# Fitting a helical minibinder to RsfS

The chemical problem at this site on the bacterial ribosomal silencing factor RsfS is that acidic loops lie right beside exposed hydrophobic side chains. A binder has to cover the greasy surface without stripping water from carboxylates and leaving them unpaired.

Target sequence: MMQAQALLDLVKGTLLDSKGRDVHVLDVQKLTDITDFMVIVSGTSNVHIRSMTEKLVEAMHKQNLRPMGVEGTDPGDWVLIDCGDVVVHLMRPQTRDFYSLEKLWYSGKASDVLNV

Starting binder, 93 residues: MRRDERERIEDAIENAEEFLENLLEKEGASPAALYLVALALIDKIVEQPKNRPSLSEIVEMIRSAADDKEHEIIREVLEAAARRILRRLRRRQ

Modelled complex:
């Protein structure tokens, strides 16, 4: 079983190699039991986001890991990849700004995400 | 599980389902948002460490509360969230 830090490093490396933009890591271990780290990255198009998704899933498979869930590949403007100890958000910049996930975790409960 | 605690959890599940139904009906709700919100809601429902429901108990309560076929995706996302959260909490015990 891969440790959360090693999984985080795999995720960050894969996203950077796939030309992900503005990679931001949130350590949420003391804020929620959902996961240890949330990684948010911008993609330049829905196609780019789906490509990064495929590359990350492939990178995990090479380590004998599988995501617990992949959501939103259609339409592809926000894809969530649940890697267990790391949850990855691949987003178009406008979508990322609109939902402001970084602010959500510092300001309180995730139930507030969808009041925007 | 105690009866009062089961009633609390059932009420919270019903509220979570209503919240997710409203979210799904809003124009623009994304599958990622539904999953993330479902995770957050289940996390809140089961955060108490004592008398935490088993996976089978919470899935049964979700199915009992969400028998409206028009919103089958809500039941499915809540079940997935429950499996995910309870699996993670079991690892950390």
């Amino acid at each position: 079983m891969m440790q959360a830090q090693a999984l985080l490093d795999l995720v960050k490396g894969t996203l950077l190699d796939s030309k992900g933009r503005d990679v931001h890591v949130l350590d949420v271990q003391k804020l929620t039991d959902i996961t240890d780290f949330m990684v948010i990255v911008s993609g330049t198009s829905n196609v780019h986001i789906r490509s990064m998704t495929e590359k990350l899933v492939e990178a995990m498979h090479k380590q004998n890991l599988r995501p617990m869930g992949v959501e939103g590949t259609d339409p592809g403007d926000w894809v969530l990849i649940d890697c267990g100890d790391v949850v990855v958000h691949l987003m178009r910049p406008q979508t990322r700004d609109f939902y402001s996930l970084e602010k959500l975790w510092y300001s309180g409960k995730a139930s507030d995400v969808l009041n925007v | 599980m105690r009866r009062d605690e089961r009633e609390r959890i059932e009420d919270a599940i019903e509220n979570a389902e209503e919240f997710l139904e409203n979210l799904l009906e809003k124009e623009g709700a994304s599958p990622a948002a539904l999953y993330l919100v479902a995770l957050a809601l289940i996390d809140k429902i089961v955060e108490q460490p004592k008398n935490r429901p088993s996976l089978s108990e919470i899935v049964e309560m979700i199915r009992s509360a969400a028998d409206d076929k028009e919103h089958e995706i809500i039941r499915e996302v809540l079940e997935a969230a429950a499996r995910r959260i309870l699996r993670r909490l079991r690892r950390r015990q």

All structures and effects here are model predictions, and none has been checked by experiment. Each variant is built on the current lead, initially the starting design, and compared with it. Substitutions are always in the binder, and target residues are labelled as such.

## R84Q

R84, on binder helix 4, forms a salt bridge with target D82, lies against target M68, and hydrogen bonds to the target backbone at I34 and G84. With glutamine here, the prediction is a much worse binder.

The variant has no reliable modelled placement. Glutamine is shorter and uncharged, so it probably cannot serve the carboxylate and both backbone sites.

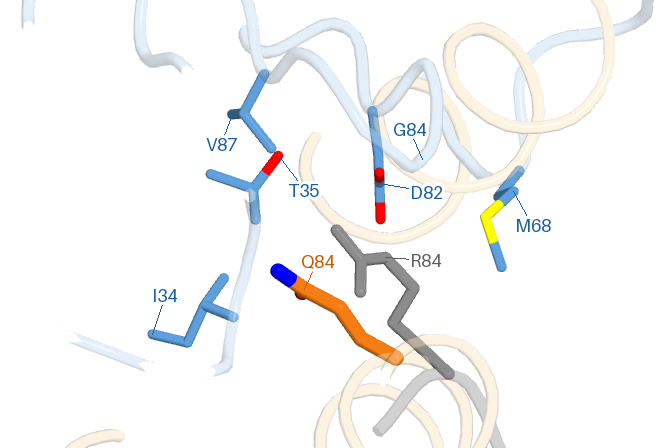
R84Q near target I34, M68, D82 and G84, with the old side chain gray, the new one orange and target residues blue. Here and below, any dashes link polar atoms that lie close in one sampled model; a bond that most other predictions lack is treated as absent in the text.

## Y35L and R92P

Y35, on helix 2, rests against target E71 and L80 and hydrogen bonds to target D82. R92, ending helix 4, pairs with target D33. In the modelled complex, this variant binds far less favorably than the current lead.

Its contacts are uncertain. Leucine lacks the ring and hydroxyl, while proline removes a charge and can disrupt a helix. Either could be responsible.

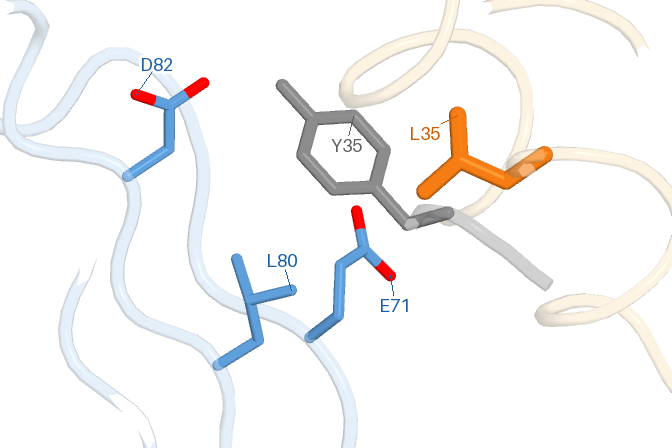
Y35L beside target E71, L80 and D82.

## R92L

This substitution changes only the arginine that pairs with target D33. It is predicted to weaken binding sharply.

No dependable pose emerges. Leucine suits helices, so the lost positive charge beside an acidic loop is a likelier cause than backbone damage.

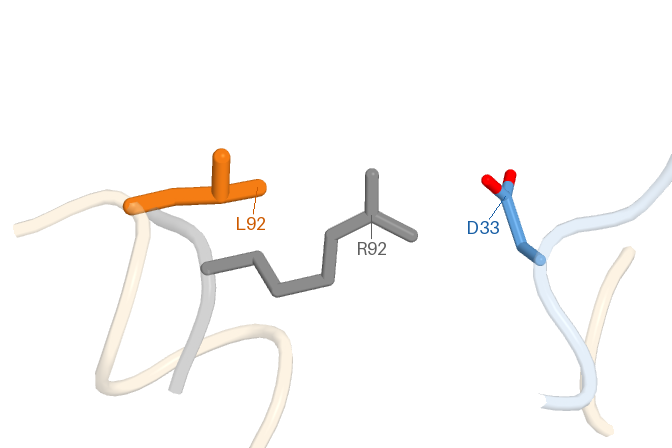
R92L beside target D33.

## D43N and V46W

On helix 2, D43 hydrogen bonds to target T32 and touches target I34 and the like-charged D33. V46 has no persistent target contact. With both substitutions present, the binder's hold is expected to loosen greatly.

The model cannot place this variant with confidence. Asparagine should ease charge repulsion, but its effect cannot be separated here from that of the bulky tryptophan.

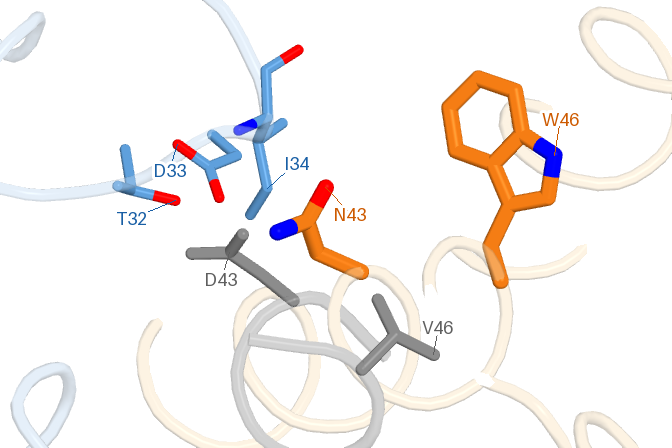
D43N and V46W with target T32, D33 and I34.

## D43N and A65V

The same change beside target T32, D33 and I34 now comes with one at A65, a loop residue without steady target contact. Together they greatly decrease predicted affinity.

The bound arrangement is again unresolved. Suspicion falls on the shared D43N, although the valine could also disturb its loop.

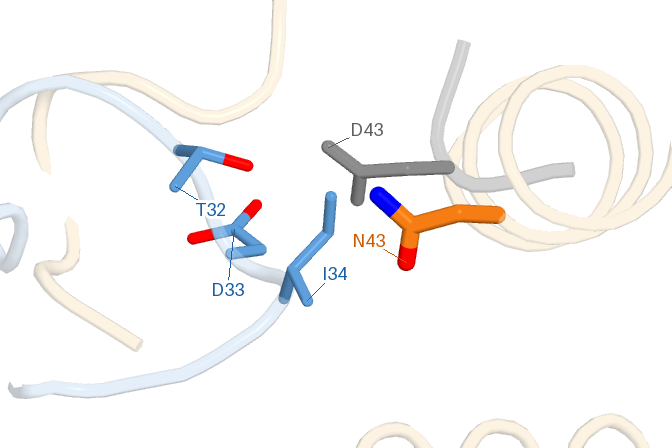
D43N near target T32, D33 and I34.

## A33F and R88K

A33, on helix 2, touches target W78. R88, on helix 4, forms salt bridges with target D36 and D85 and hydrogen bonds to the target backbone at D33 and I34. My reading of the prediction is that this pair weakens binding severely.

There is no trustworthy pose to inspect. Phenylalanine may crowd the tryptophan, and lysine may fail to reproduce arginine's hydrogen bonds.

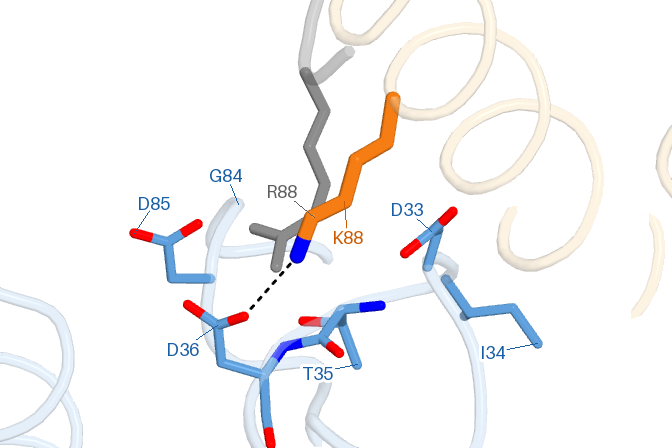
R88K among target D33, I34, D36 and D85.

## D43N

Here the aspartate that hydrogen bonds to target T32 is replaced alone. The computed verdict is a much worse binder.

No reliable pose shows why, but D43N is enough to damage the starting design. Perhaps this interface depends on the aspartate's hydrogen bond more than it suffers from repulsion by target D33.

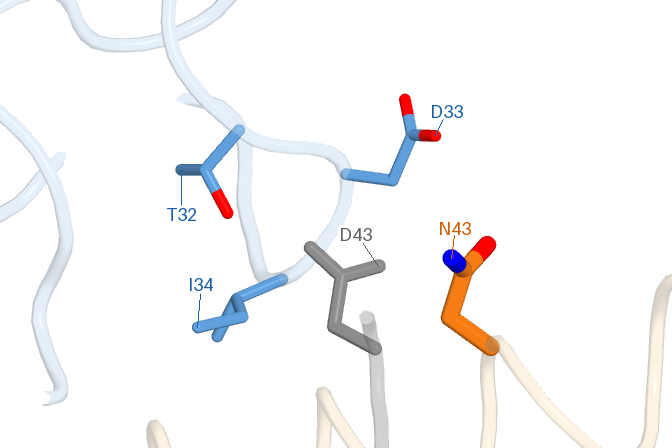
D43N alongside target T32, D33 and I34.

## A32P

A32 sits near the start of helix 2, against target W78. In the modelled complex, the proline variant binds more favorably and becomes the current lead.

P32 keeps target W78 and adds target E71 and G72. Meanwhile binder P31 eases away from target G72, and binder L36 loses target W78. Proline is well tolerated in a helix's first turn, where its ring plausibly adds contact surface while stiffening the backbone.

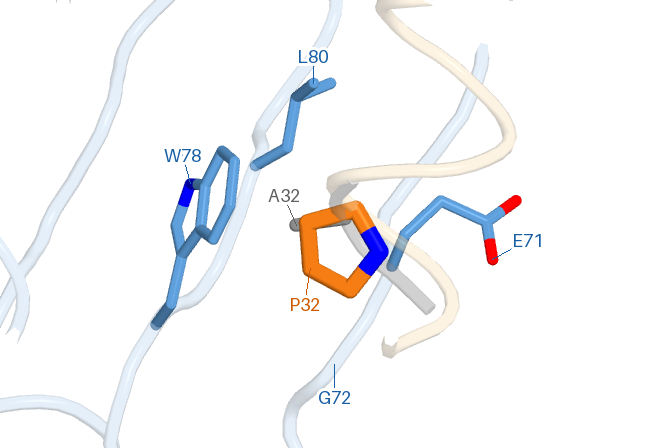
A32P with target E71, G72, W78 and L80.

## P31V

The neighboring P31 now only grazes target E71 and G72. Valine here is predicted to weaken binding greatly.

V31 contacts target E71, but binder Y35 loses its packing against target D82. The proline may matter mainly for shaping the start of helix 2 and positioning the residues that follow.

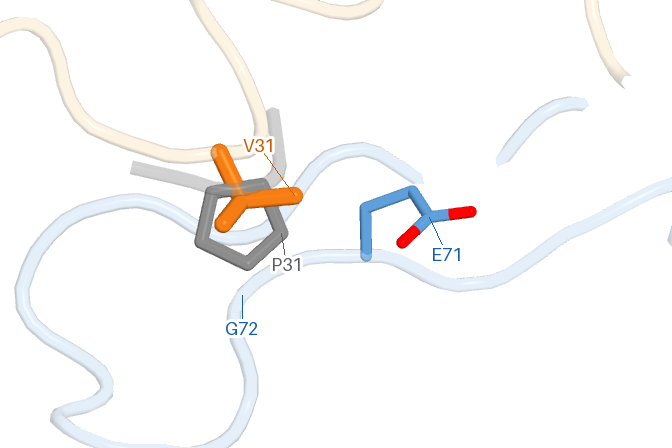
P31V beside target E71 and G72.

## R84Q on the A32P background

R84 still engages target D82, M68 and the backbone of target I34 and G84. With glutamine in its place, the binder's hold is expected to loosen drastically.

As before, no convincing pose results. The added packing at binder position 32 apparently cannot make up for this polar network.

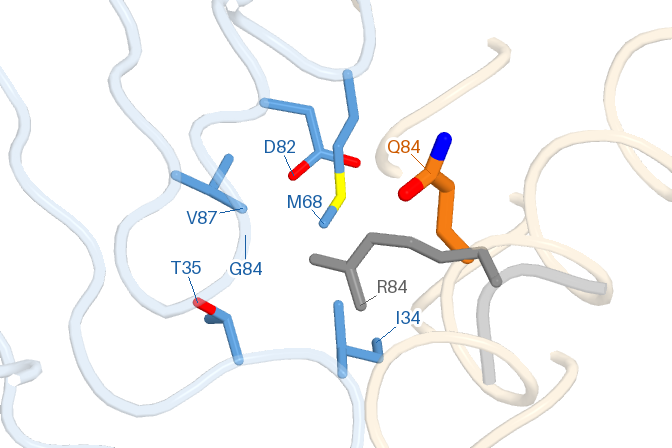
R84Q among target I34, M68, D82 and G84.

## F19K and P32F

F19, on helix 1, has no steady target contact, while P32 lies against target E71, G72 and W78. Changing both greatly decreases computed affinity.

The new contacts cannot be assigned. Phenylalanine may be too large for the proline's niche, or lysine may upset the binder's own hydrophobic packing.

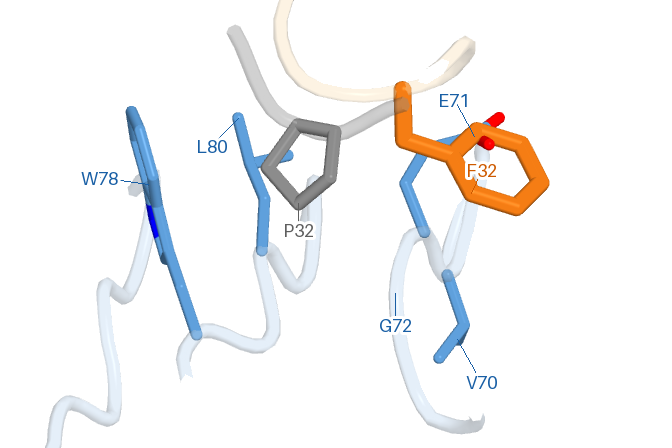
P32F near target E71, G72 and W78.

## A33S and L39F

On helix 2, A33 touches target W78 and L39 touches target I34. Going by the model, I expect this pair to weaken binding substantially.

The placement is too uncertain to interpret. Serine brings polarity to a nonpolar contact, and a rigid phenyl ring may fit poorly against the isoleucine, but neither is tested alone.

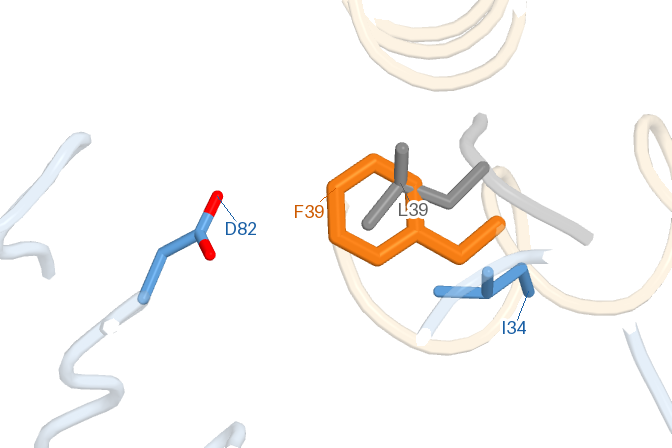
L39F beside target I34 and D82.

## F19L

F19, still without a lasting target contact, is exchanged for a smaller hydrophobic residue. The prediction is a roughly neutral change, and the current lead stays.

L19 makes no steady contact either. Leucine presumably does enough of the phenylalanine's job within the binder.

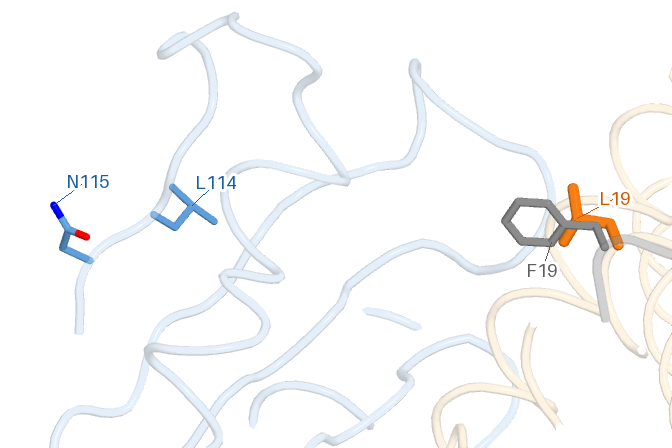
F19L with target L114 and N115.

## A40M

A40, on helix 2, only just reaches target I34 and A110. In the modelled complex, the methionine variant binds more favorably, so A40M joins A32P in the current lead.

M40 lies against target I34, L104, A110 and L114. Its long, flexible side chain probably fills hydrophobic space that alanine leaves open between the target's loop and helical surface.

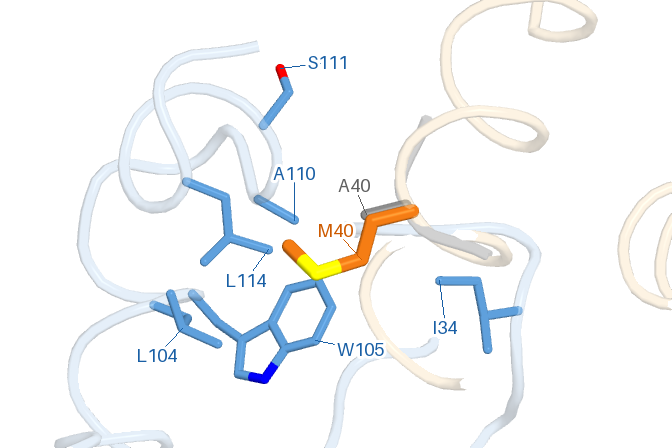
A40M among target I34, L104, A110 and L114.

## L39M and D43N

Both L39 and D43 touch target I34. D43 also hydrogen bonds to target T32 and the backbone of target D33, close to that residue's negative charge. The pair is predicted to strengthen binding, and both substitutions are carried forward.

M39 and N43 each contact target I34, and position 43 sheds both its hydrogen bonds and the repulsion. Binder R88 gains packing against target D33 and a backbone hydrogen bond at target I34, while binder V37 and M40 lose target L114.

D43N was very damaging in the starting design. Better packing elsewhere may now make the aspartate's hydrogen bonds dispensable, or L39M may supply the gain. The credit belongs to the pair on this background.

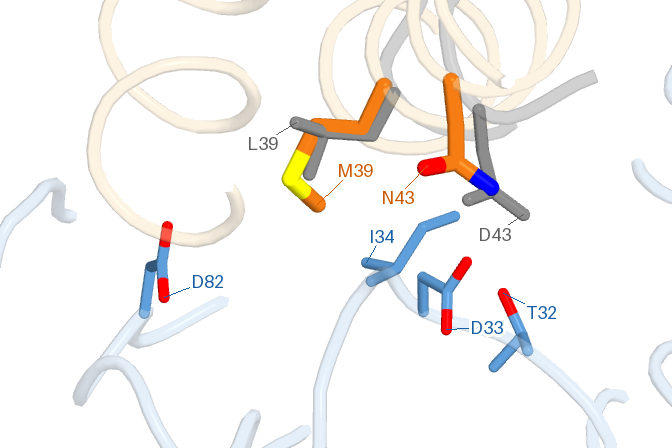
L39M and D43N with target T32, D33, I34 and D82.

## R88K

R88 lies along target D33, I34 and T35, hydrogen bonding to that backbone and pairing with target D36 and D85. With lysine here, the binder's hold is expected to loosen.

K88 keeps both salt bridges but loses the packing and backbone hydrogen bonds. This suggests that arginine's broad guanidinium group contributes more than charge.

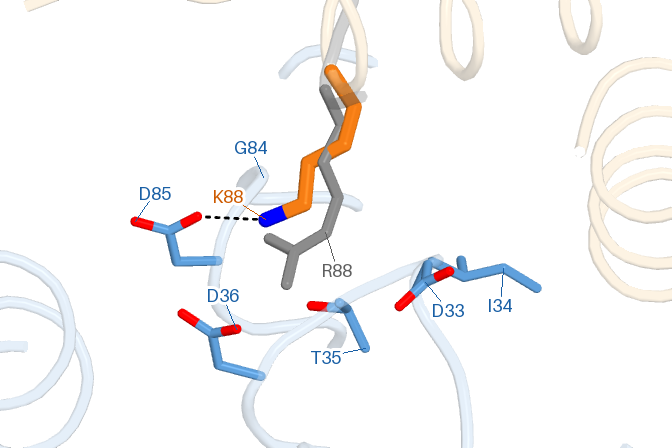
R88K near target D33, I34, T35, D36 and D85.

## S30P

S30, in the loop before helix 2, brushes target W78. Proline leaves predicted affinity about the same and is not kept.

P30 contacts target W78 and Y99. These added contacts bring no evident benefit, and they do not reveal what offsets them.

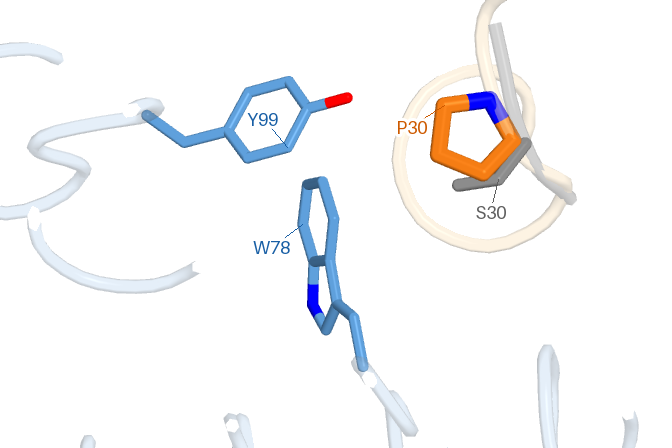
S30P beside target W78 and Y99.

## N15K and R88K

N15, on helix 1, has no steady target contact, whereas R88 grips the target loop backbone and target D36 and D85. I read the prediction as much weaker binding.

K15 stays off the target, and K88 retains only target I34 packing and the target D85 salt bridge. Binder F19 gains target V113, and binder L41 and K44 gain target L114. The loss exceeds that of R88K alone, so N15K seems to add harm in this combination, possibly by shifting how the binder sits.

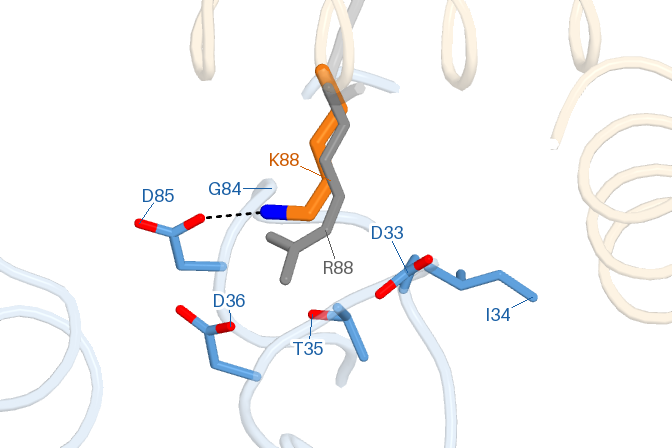
R88K with target D33, I34, D36 and D85.

## S30P and K44V

S30 lightly touches target W78, and K44, on helix 2, has no persistent target partner. The computed result is a much worse binder.

P30 again meets target W78 and Y99, while V44 grazes target S111. Since S30P alone is about neutral, K44V is implicated, by itself or with the proline. The contacts do not explain this, though valine's low helix propensity might.

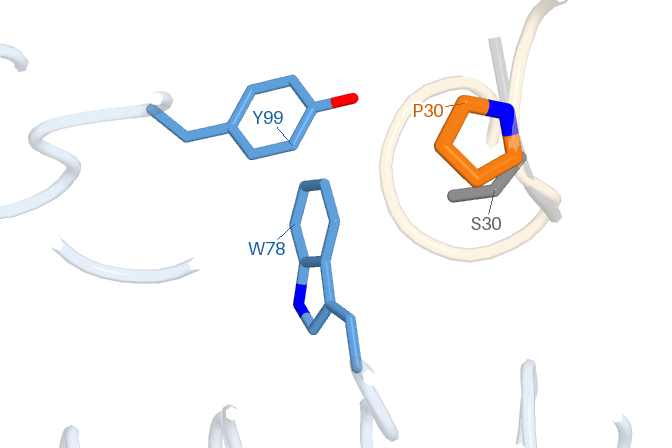
S30P near target W78 and Y99.

## What this target wants from a binder

The best design overall carries A32P, L39M, A40M and D43N. It is predicted to bind far better than the start, with a confidently modelled interface.

Final sequence: MRRDERERIEDAIENAEEFLENLLEKEGASPPALYLVAMMLINKIVEQPKNRPSLSEIVEMIRSAADDKEHEIIREVLEAAARRILRRLRRRQ

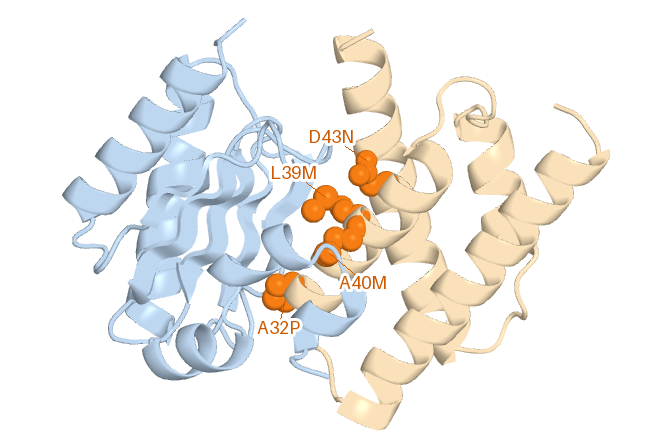
The final complex, with the target pale blue, the binder pale orange and side chains that differ from the start as orange spheres.

On helix 4, the predictions favor arginines facing the target's acidic residues. R84 and R88 combine salt bridges with backbone hydrogen bonds, and neither glutamine at 84 nor lysine at 88 matches them. R91 and R92 pair with target D85 and D36 in the final model.

On helix 2, they favor prolines at 31 and 32 and a flexible hydrophobic side chain at 40, which ends up against target I34, L104, W105 and A110. The best design also keeps a small A33 against target W78, Y35 hydrogen bonded to target D82, and L36 against target L104, W105 and V113. Asparagine at 43 is favored only in the variant that also has M39, P32 and M40.

The predictions argue against trimming the arginines, putting valine at 31, or assuming that residues without target contacts are free to change. Phenylalanine at 32, 33 or 39 also looks unpromising, although each appears only alongside another substitution.